# Mutating a minibinder against a YkgJ family cysteine cluster protein

A loop tyrosine, two residues along from a histidine, was the landmark of this site on the YkgJ family cysteine cluster protein from Thermotogales. The starting design, a helical minibinder of 65 residues, gathered side chains from its first two helices around that ring.

Target: MKKNIGIEIPGICKACGGKCCKTFPGLATPEDFGAPDRDLMREKLLKALISGRWTVDWVDQDAELYFVRPAIKGFEGSVFDHAYNGECTFLTNTGCELDFSERPESCRMLIPKLEERCDPQGYTRMYVSKIWKDYVDVLIDVAIEVENSQ

Starting binder: MRPYRDYLRELLDRGVPEDEALDYVFAAYAKQKGRRARRLMFADKAEYRALRQEFYDEVLRLLAQ

Backbone model:
Amino acid sequence: MKKNIGIEIPGICKACGGKCCKTFPGLATPEDFGAPDRDLMREKLLKALISGRWTVDWVDQDAELYFVRPAIKGFEGSVFDHAYNGECTFLTNTGCELDFSERPESCRMLIPKLEERCDPQGYTRMYVSKIWKDYVDVLIDVAIEVENSQ
Amino acid sequence: MRPYRDYLRELLDRGVPEDEALDYVFAAYAKQKGRRARRLMFADKAEYRALRQEFYDEVLRLLAQ
């Protein structure tokens, strides 16, 4: 498996017009929001969820399999949003609004492919939800606080 | 209910398992009814389960037509 070679060419996603972001946003991990430092995580998650540009989604609520992703266009401001597909809020006419280092981990690990779909390297909703499981307490506490403040 | 039936059919046509497809359609339905994510997950789990069951019963009734 090729590791992170696509990450070394941050302009490729802008050049292709963000075709992967048109079907579903990238998937964040706790490290994108300051893990394992829980105080930093709280600060970053509060800011992200208050902005309305990030949301909490899930694979299975009963199993507490949640994850964080960018909002889908038209649904900004929803702290919780469960969606099968939709265009990422950060996608613009010139590519992704976020600088490469600010993108969700799945976006940074995406391996560009010539004339075909980029390789997601196994970053599925289930995969990231399992990583988030160690931090579900922080994530849900912050999400409820934001939901209640609105 | 027609937009929710269309959404369910689209998901099933794409090969989404029925239980997962119903969960996606329920999330869209619950959101349009003005329920907050907090009520869906934490504040009243009994109400959440009842609403979900009522929705599933309604979908099953429509599909039996």

No affinity measurements lie behind this account; the structures and outcomes are all predictions. Each round mutated the current lead, the best design up to that point.

## Round 1: A27E

The binder's A27, on helix 2, rested against the target's H82. A27E was predicted to be unfavorable for binding. The variant could not be placed reliably, perhaps because glutamate needed more room than the histidine left it.

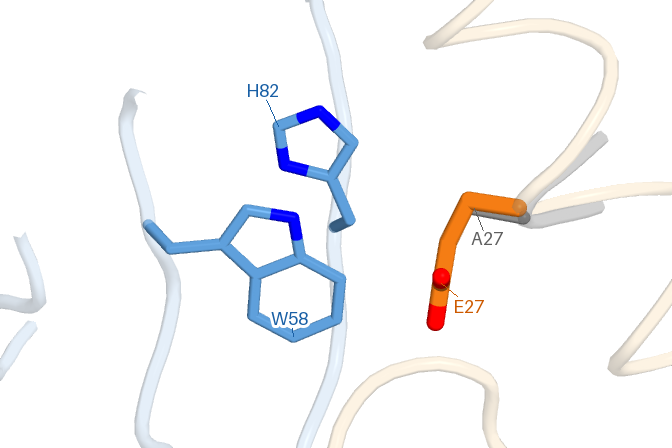
A27E laid onto the earlier pose, with the old side chain gray, the new one orange, and target residues W58 and H82 blue. Here and below, any dashes link polar atoms that lie close in one sampled model; only those that persist from model to model count as bonds in the text.

## Round 2: Y24R

On the same helix, Y24 lay across the target's H82, A83 and Y84. With Y24R, the binder was expected to grip the target less well, and the starting design remained the current lead. No convincing complex emerged. A flexible, charged chain was probably a poor substitute for a flat ring against this loop.

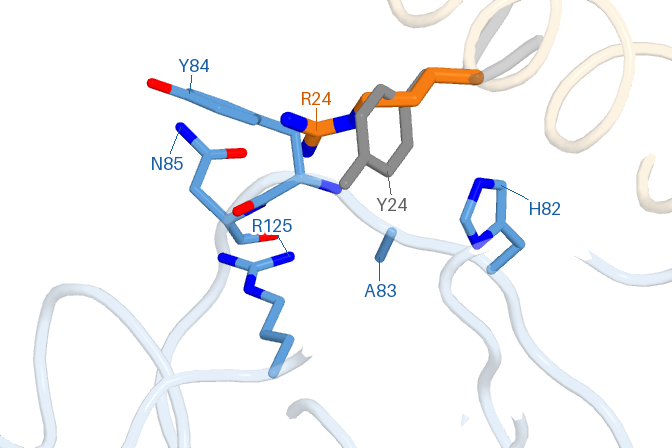
Y24R laid onto the earlier pose, with target residues H82, A83, Y84, N85 and R125.

## Round 3: E54A

E54, on the binder's helix 4, had no consistent contact with the target. The prediction was that introducing E54A would improve binding greatly, and the mutation was carried forward.

The alanine made no steady contact either. Elsewhere, the binder's R38 and R49 gained salt bridges to the target's E147 and D62, respectively, and its Y48 settled against Q61. Alanine favors helices, so it may have steadied helix 4, and removing a negative charge may have eased the approach to those acidic residues.

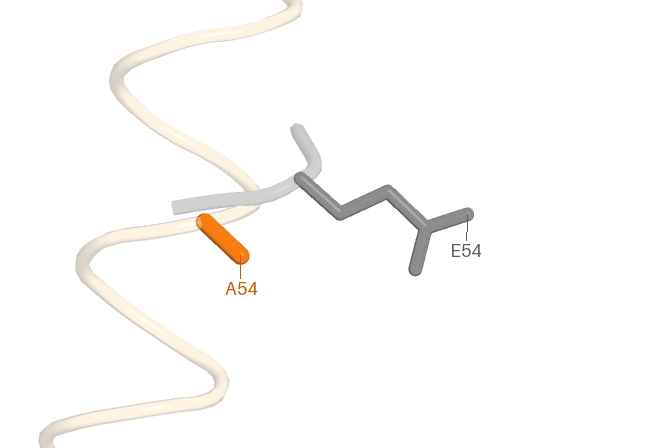
E54A, with no target residue near enough to be drawn.

## Round 4: V16W

V16, in the loop after the binder's first helix, touched the target's Y84. Modelled with the target, the V16W variant appeared to be a much weaker binder than the current lead. Its position was uncertain, which suggested that the space beside Y84 could take a compact valine but not an indole.

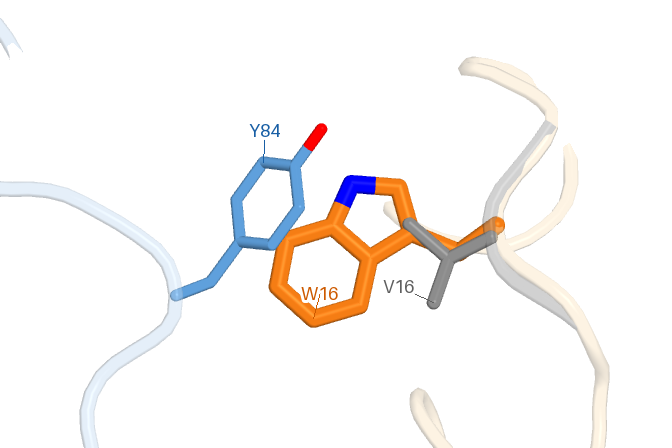
V16W laid onto the earlier pose, beside the target's Y84.

## Round 5: A27R

The binder's A27, still against the target's H82, was next changed to arginine. Applied to the current lead, A27R strongly disfavored predicted binding and left no dependable pose. Since side chains of both charges had now fared badly here, size seemed the likelier problem.

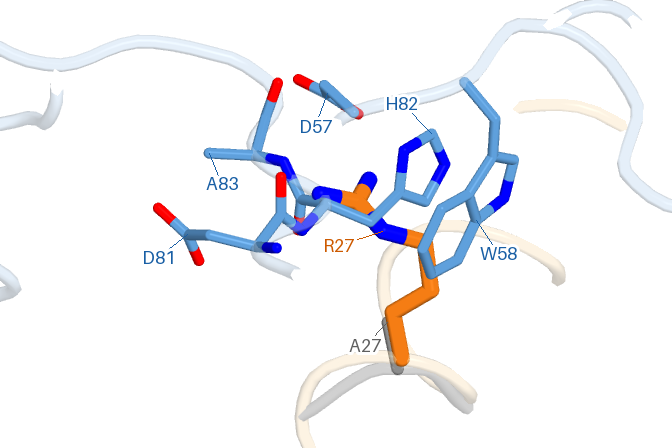
A27R laid onto the earlier pose, with target residues D57, W58, D81, H82 and A83.

## Round 6: A27I

A27I put a branched hydrocarbon in place of the methyl group facing the target's H82. Computed affinity worsened sharply, and again the binding arrangement was unresolved. Even uncharged bulk seemed unwelcome, as one would expect if helix 2 had to pass very close to the histidine.

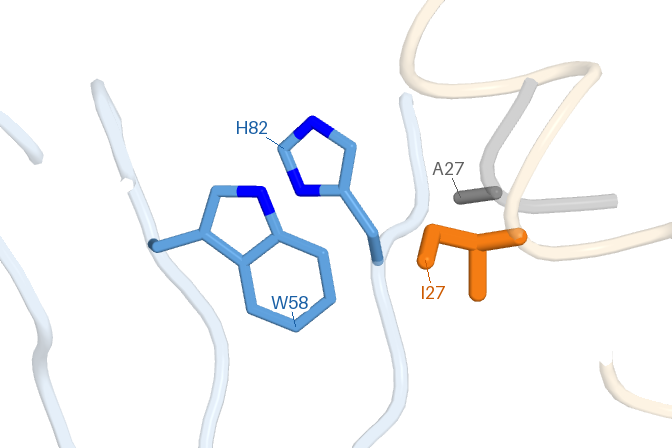
A27I, with target residues W58 and H82.

## Round 7: Y48N

Y48, on the binder's helix 4, leaned on the target's Q61 and hydrogen-bonded to it. Y48N was unfavorable for predicted binding.

The asparagine, probably too short to reach, found no steady partner, and the binder shifted. Its F42 gained contact with the target's W58 and a backbone hydrogen bond to Q61, while its K45 paired with D62. In exchange, it lost the salt bridge from R38 to the target's E147, along with the contacts of M41 with F80 and F42 with I140.

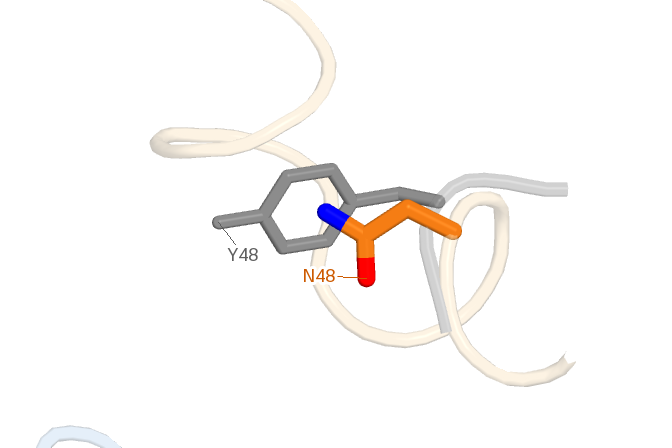
Y48N, with the old binder laid onto the new pose and no target residue close enough to draw.

## Round 8: L11A

From the binder's helix 1, L11 pressed against the target's Y84. With L11A, the modelled grip on the target was far worse, and the binder had no well-defined placement. Trimming the leucine presumably removed part of the hydrophobic seat for the tyrosine ring.

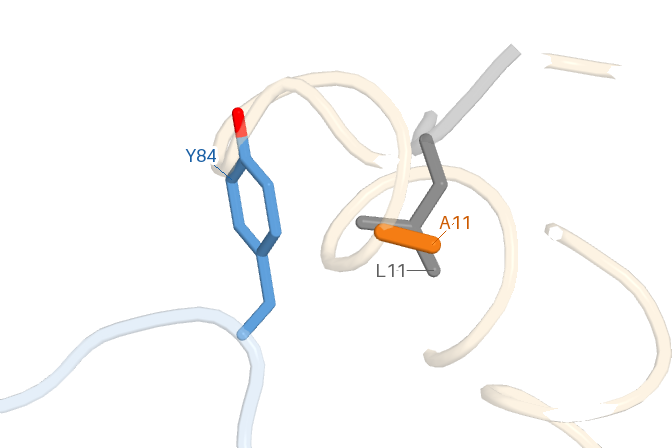
L11A laid onto the earlier pose, beside the target's Y84.

## Round 9: Y24W

In the current lead, Y24 hydrogen-bonded to the target's R125 as well as covering H82, A83 and Y84. Binding was predicted to weaken greatly if Y24W was introduced. The variant gave no trustworthy pose. Aromatic character alone was apparently insufficient: tryptophan is larger than tyrosine and, like arginine, lacks its hydroxyl.

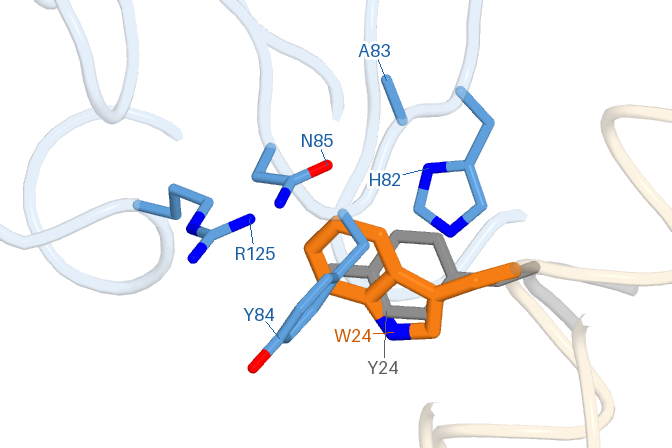
Y24W, with target residues H82, A83, Y84, N85 and R125.

## Round 10: K31R+R35N

K31, on the binder's helix 2, formed a salt bridge with the target's D81 and a hydrogen bond to S78. R35, in the following loop, lay against the target's Q150 and hydrogen-bonded to its backbone. In the modelled complex, K31R+R35N looked like a stronger binder, and it became the current lead.

R31 kept the bridge to D81 and reached the target's F75. N35 had no lasting contact, and the binder's R39 lost a hydrogen bond to the target's N148. Arginine's flat guanidinium group may have suited the phenylalanine ring, but the two mutations' contributions could not be separated.

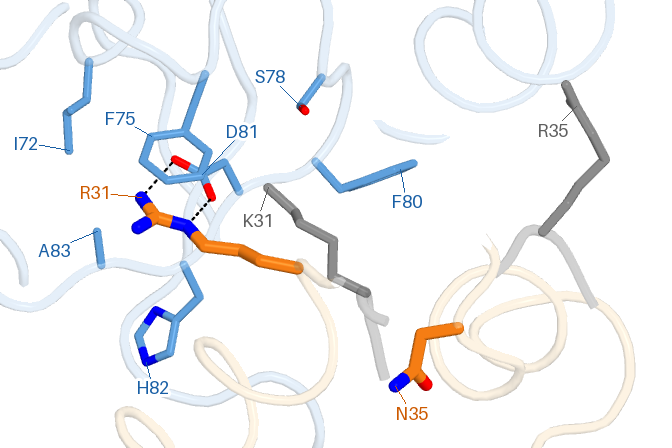
K31R+R35N, with target residues I72, F75, S78, F80, D81, H82 and A83.

## Round 11: D23E+R38I

The binder's D23, on helix 2, hydrogen-bonded to the target's W58 and H82 and sat against the latter. R38, on helix 3, by now only grazed the target's S78. Applied to the current lead, D23E+R38I disfavored computed binding.

E23 touched both rings but kept only the hydrogen bond to W58, and I38 met the target's F80. The binder's R39 gained a salt bridge to E147, while its M41 came away from F80 and its Y48 stopped leaning on Q61. The longer acid may have spoiled the geometry at H82, though either mutation could have been responsible.

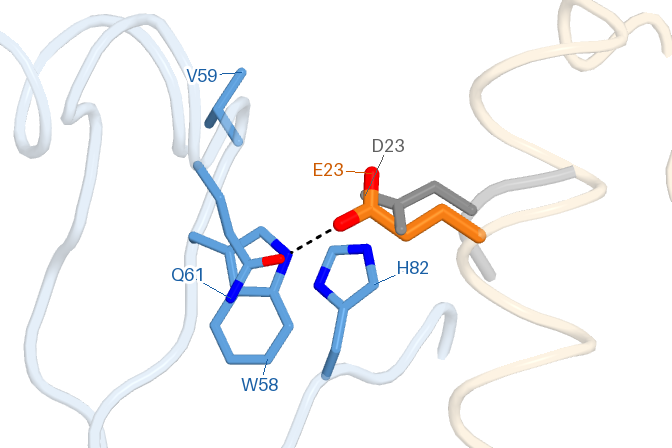
D23E, with target residues W58, V59, Q61 and H82.

## Round 12: A27G

A27G removed the binder's methyl group that rested on the target's H82. Predicted affinity improved, and the glycine was kept.

G27 only brushed the histidine. Glycine usually costs a helix some stability, so the gain suggested that clearance mattered more here, in keeping with the results for glutamate, arginine and isoleucine.

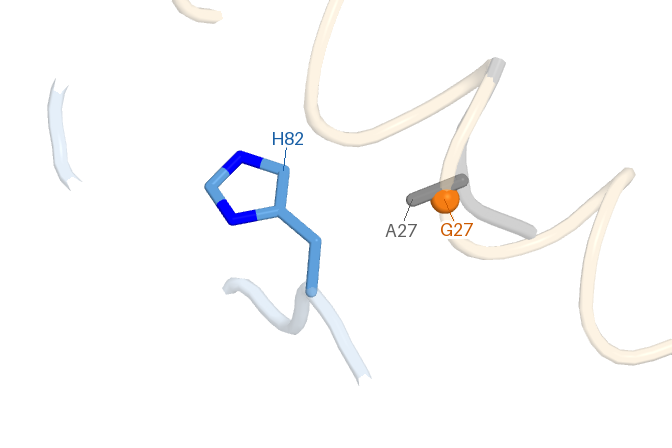
A27G, beside the target's H82.

## Round 13: M41T

M41, on the binder's helix 3, lay against the target's W58 and F80. M41T was predicted to be highly unfavorable for binding. Threonine held neither contact, although the binder's R39 came to touch the target's E147. A short, polar, beta-branched residue probably could not match methionine's reach, and it may also have unsettled the helix.

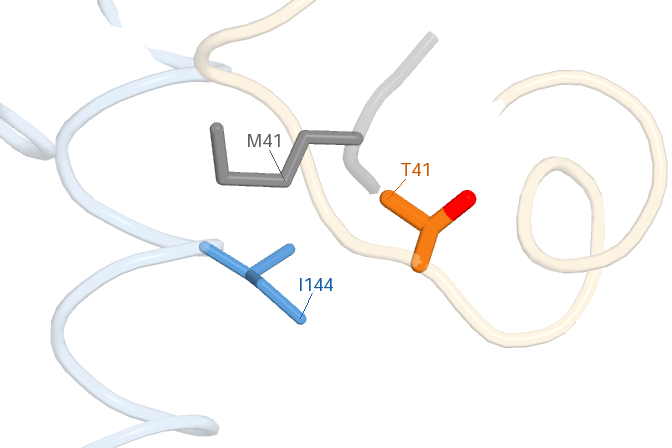
M41T, with the old binder laid onto the new pose and the target's I144 drawn.

## Round 14: R31K+Q32R

The binder's R31 bridged to the target's D81 and touched F75, while sitting near the like charge of R69. Its loop neighbor Q32 had no regular partner. With R31K+Q32R, the binder was expected to hold the target far less well.

K31 retained both D81 and F75, R32 made no steady contact, and the binder's F42 gained contact with the target's Y66. These contacts did not explain the drop, and neither mutation was tested alone.

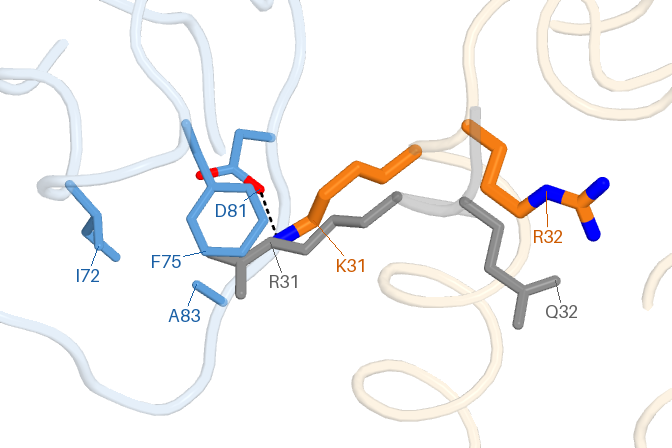
R31K+Q32R, with target residues I72, F75, D81 and A83.

## Round 15: R31V+N35S

This pair replaced the same arginine, beside the target's D81, F75 and R69, together with the binder's N35, which lacked a steady contact. Introducing R31V+N35S was predicted to improve binding, and both mutations were carried forward.

V31 gave up the salt bridge and nestled against the target's W58, F80 and D81, while S35 stayed unengaged. The binder's K33 gained hydrogen bonds to the target backbone at E147 and Q150, and its R38 reached F80. Packing was lost between the binder's R14, D23 and M41 and the target's Y84, H82 and F80, respectively. Valine may have suited the aromatic surface and relieved repulsion from R69, but serine could also have helped by reshaping the loop.

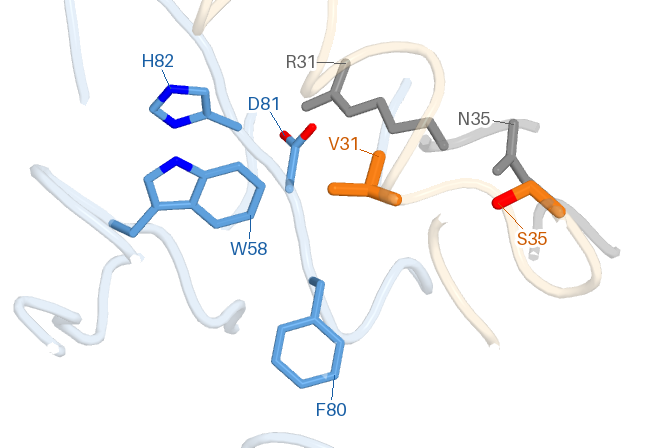
R31V+N35S, with the old binder laid onto the new pose and target residues W58, F80, D81 and H82 drawn.

## Round 16: R14L+F42Y

R14, on the binder's helix 1, skimmed the target's Y84 and N85. F42, in the loop after helix 3, sat among the target's Y66, F80, I140 and I144. The modelled R14L+F42Y variant seemed a far weaker binder.

L14 scarcely reached Y84, and Y42 retained only I144. The binder's V31 lost its contacts with W58, F80 and D81, though its D23 again rested on H82. The added hydroxyl was plausibly a poor fit for a largely hydrophobic pocket, but a cost from R14L could not be excluded.

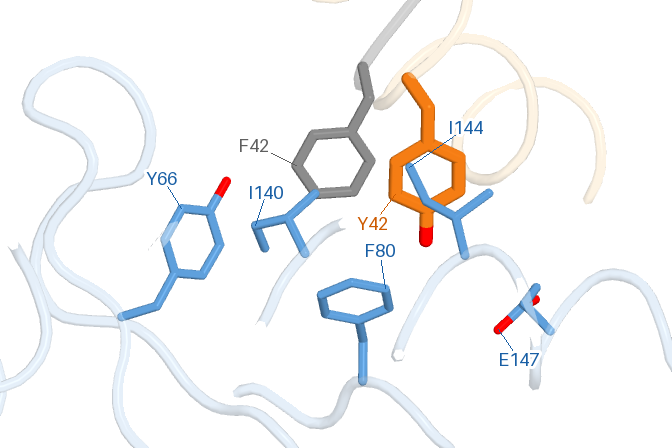
F42Y, with target residues Y66, F80, I140, I144 and E147.

## Round 17: F42L

F42L changed only the binder's ring that lay among the target's Y66, F80, I140 and I144. Applied to the current lead, it heavily disfavored predicted binding.

Leucine kept F80 and I144 and touched E147, but missed Y66 and I140. The binder's K33 lost its hydrogen bonds to the target backbone, and its M41 replaced R38 against F80. Hydrophobicity alone seemed insufficient; taken with the tyrosine variant, this suggested a pocket suited to a plain phenyl ring.

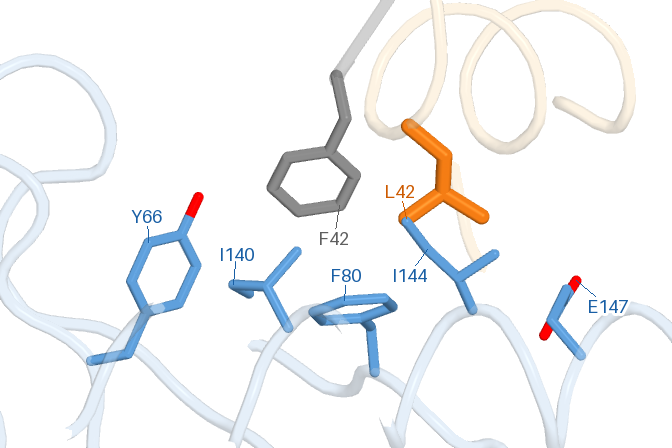
F42L, with target residues Y66, F80, I140, I144 and E147.

## The final design: A27G+K31V+R35S+E54A

The best design overall came from round 15, and it was predicted to bind far better than the start.

Final binder: MRPYRDYLRELLDRGVPEDEALDYVFGAYAVQKGSRARRLMFADKAEYRALRQAFYDEVLRLLAQ

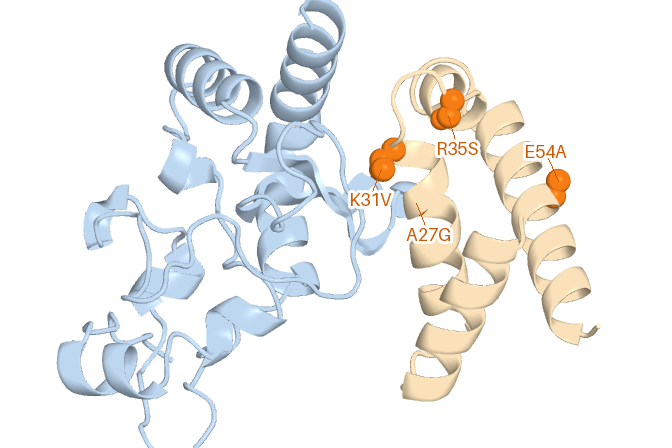
The whole final complex, with the target pale blue, the binder pale orange, and the side chains that differ from the start as orange spheres.

## What this target wants from a binder

The predictions favored a close fit around the target loop from H82 to Y84. The binder's L11 and V16 supplied aliphatic packing for Y84, while its Y24 covered the loop and hydrogen-bonded to R125. Glycine did best at binder position 27, facing H82, and nearby D23 hydrogen-bonded to the target's W58 and H82.

Around the target's F80, the preference was for phenylalanine at binder position 42, reaching Y66, I140 and I144 as well. Valine at 31 did well in company with serine at 35. Methionine was preferred to threonine at 41, although it had no steady contact in the final complex.

Polar contacts completed the modelled interface. The binder's R38 paired with the target's E147, K45 with E64, and R49 and R52 with D62, while K33 held the target's C-terminal backbone and Y48 engaged Q61. Alanine was strongly favored over glutamate at binder position 54, so residues outside the interface also deserve attention.

The changes to avoid, by these predictions, were added bulk at binder positions 16 and 27, shortened side chains at 11, 41 and 48, and replacement of Y24 or F42, even by chemically similar residues.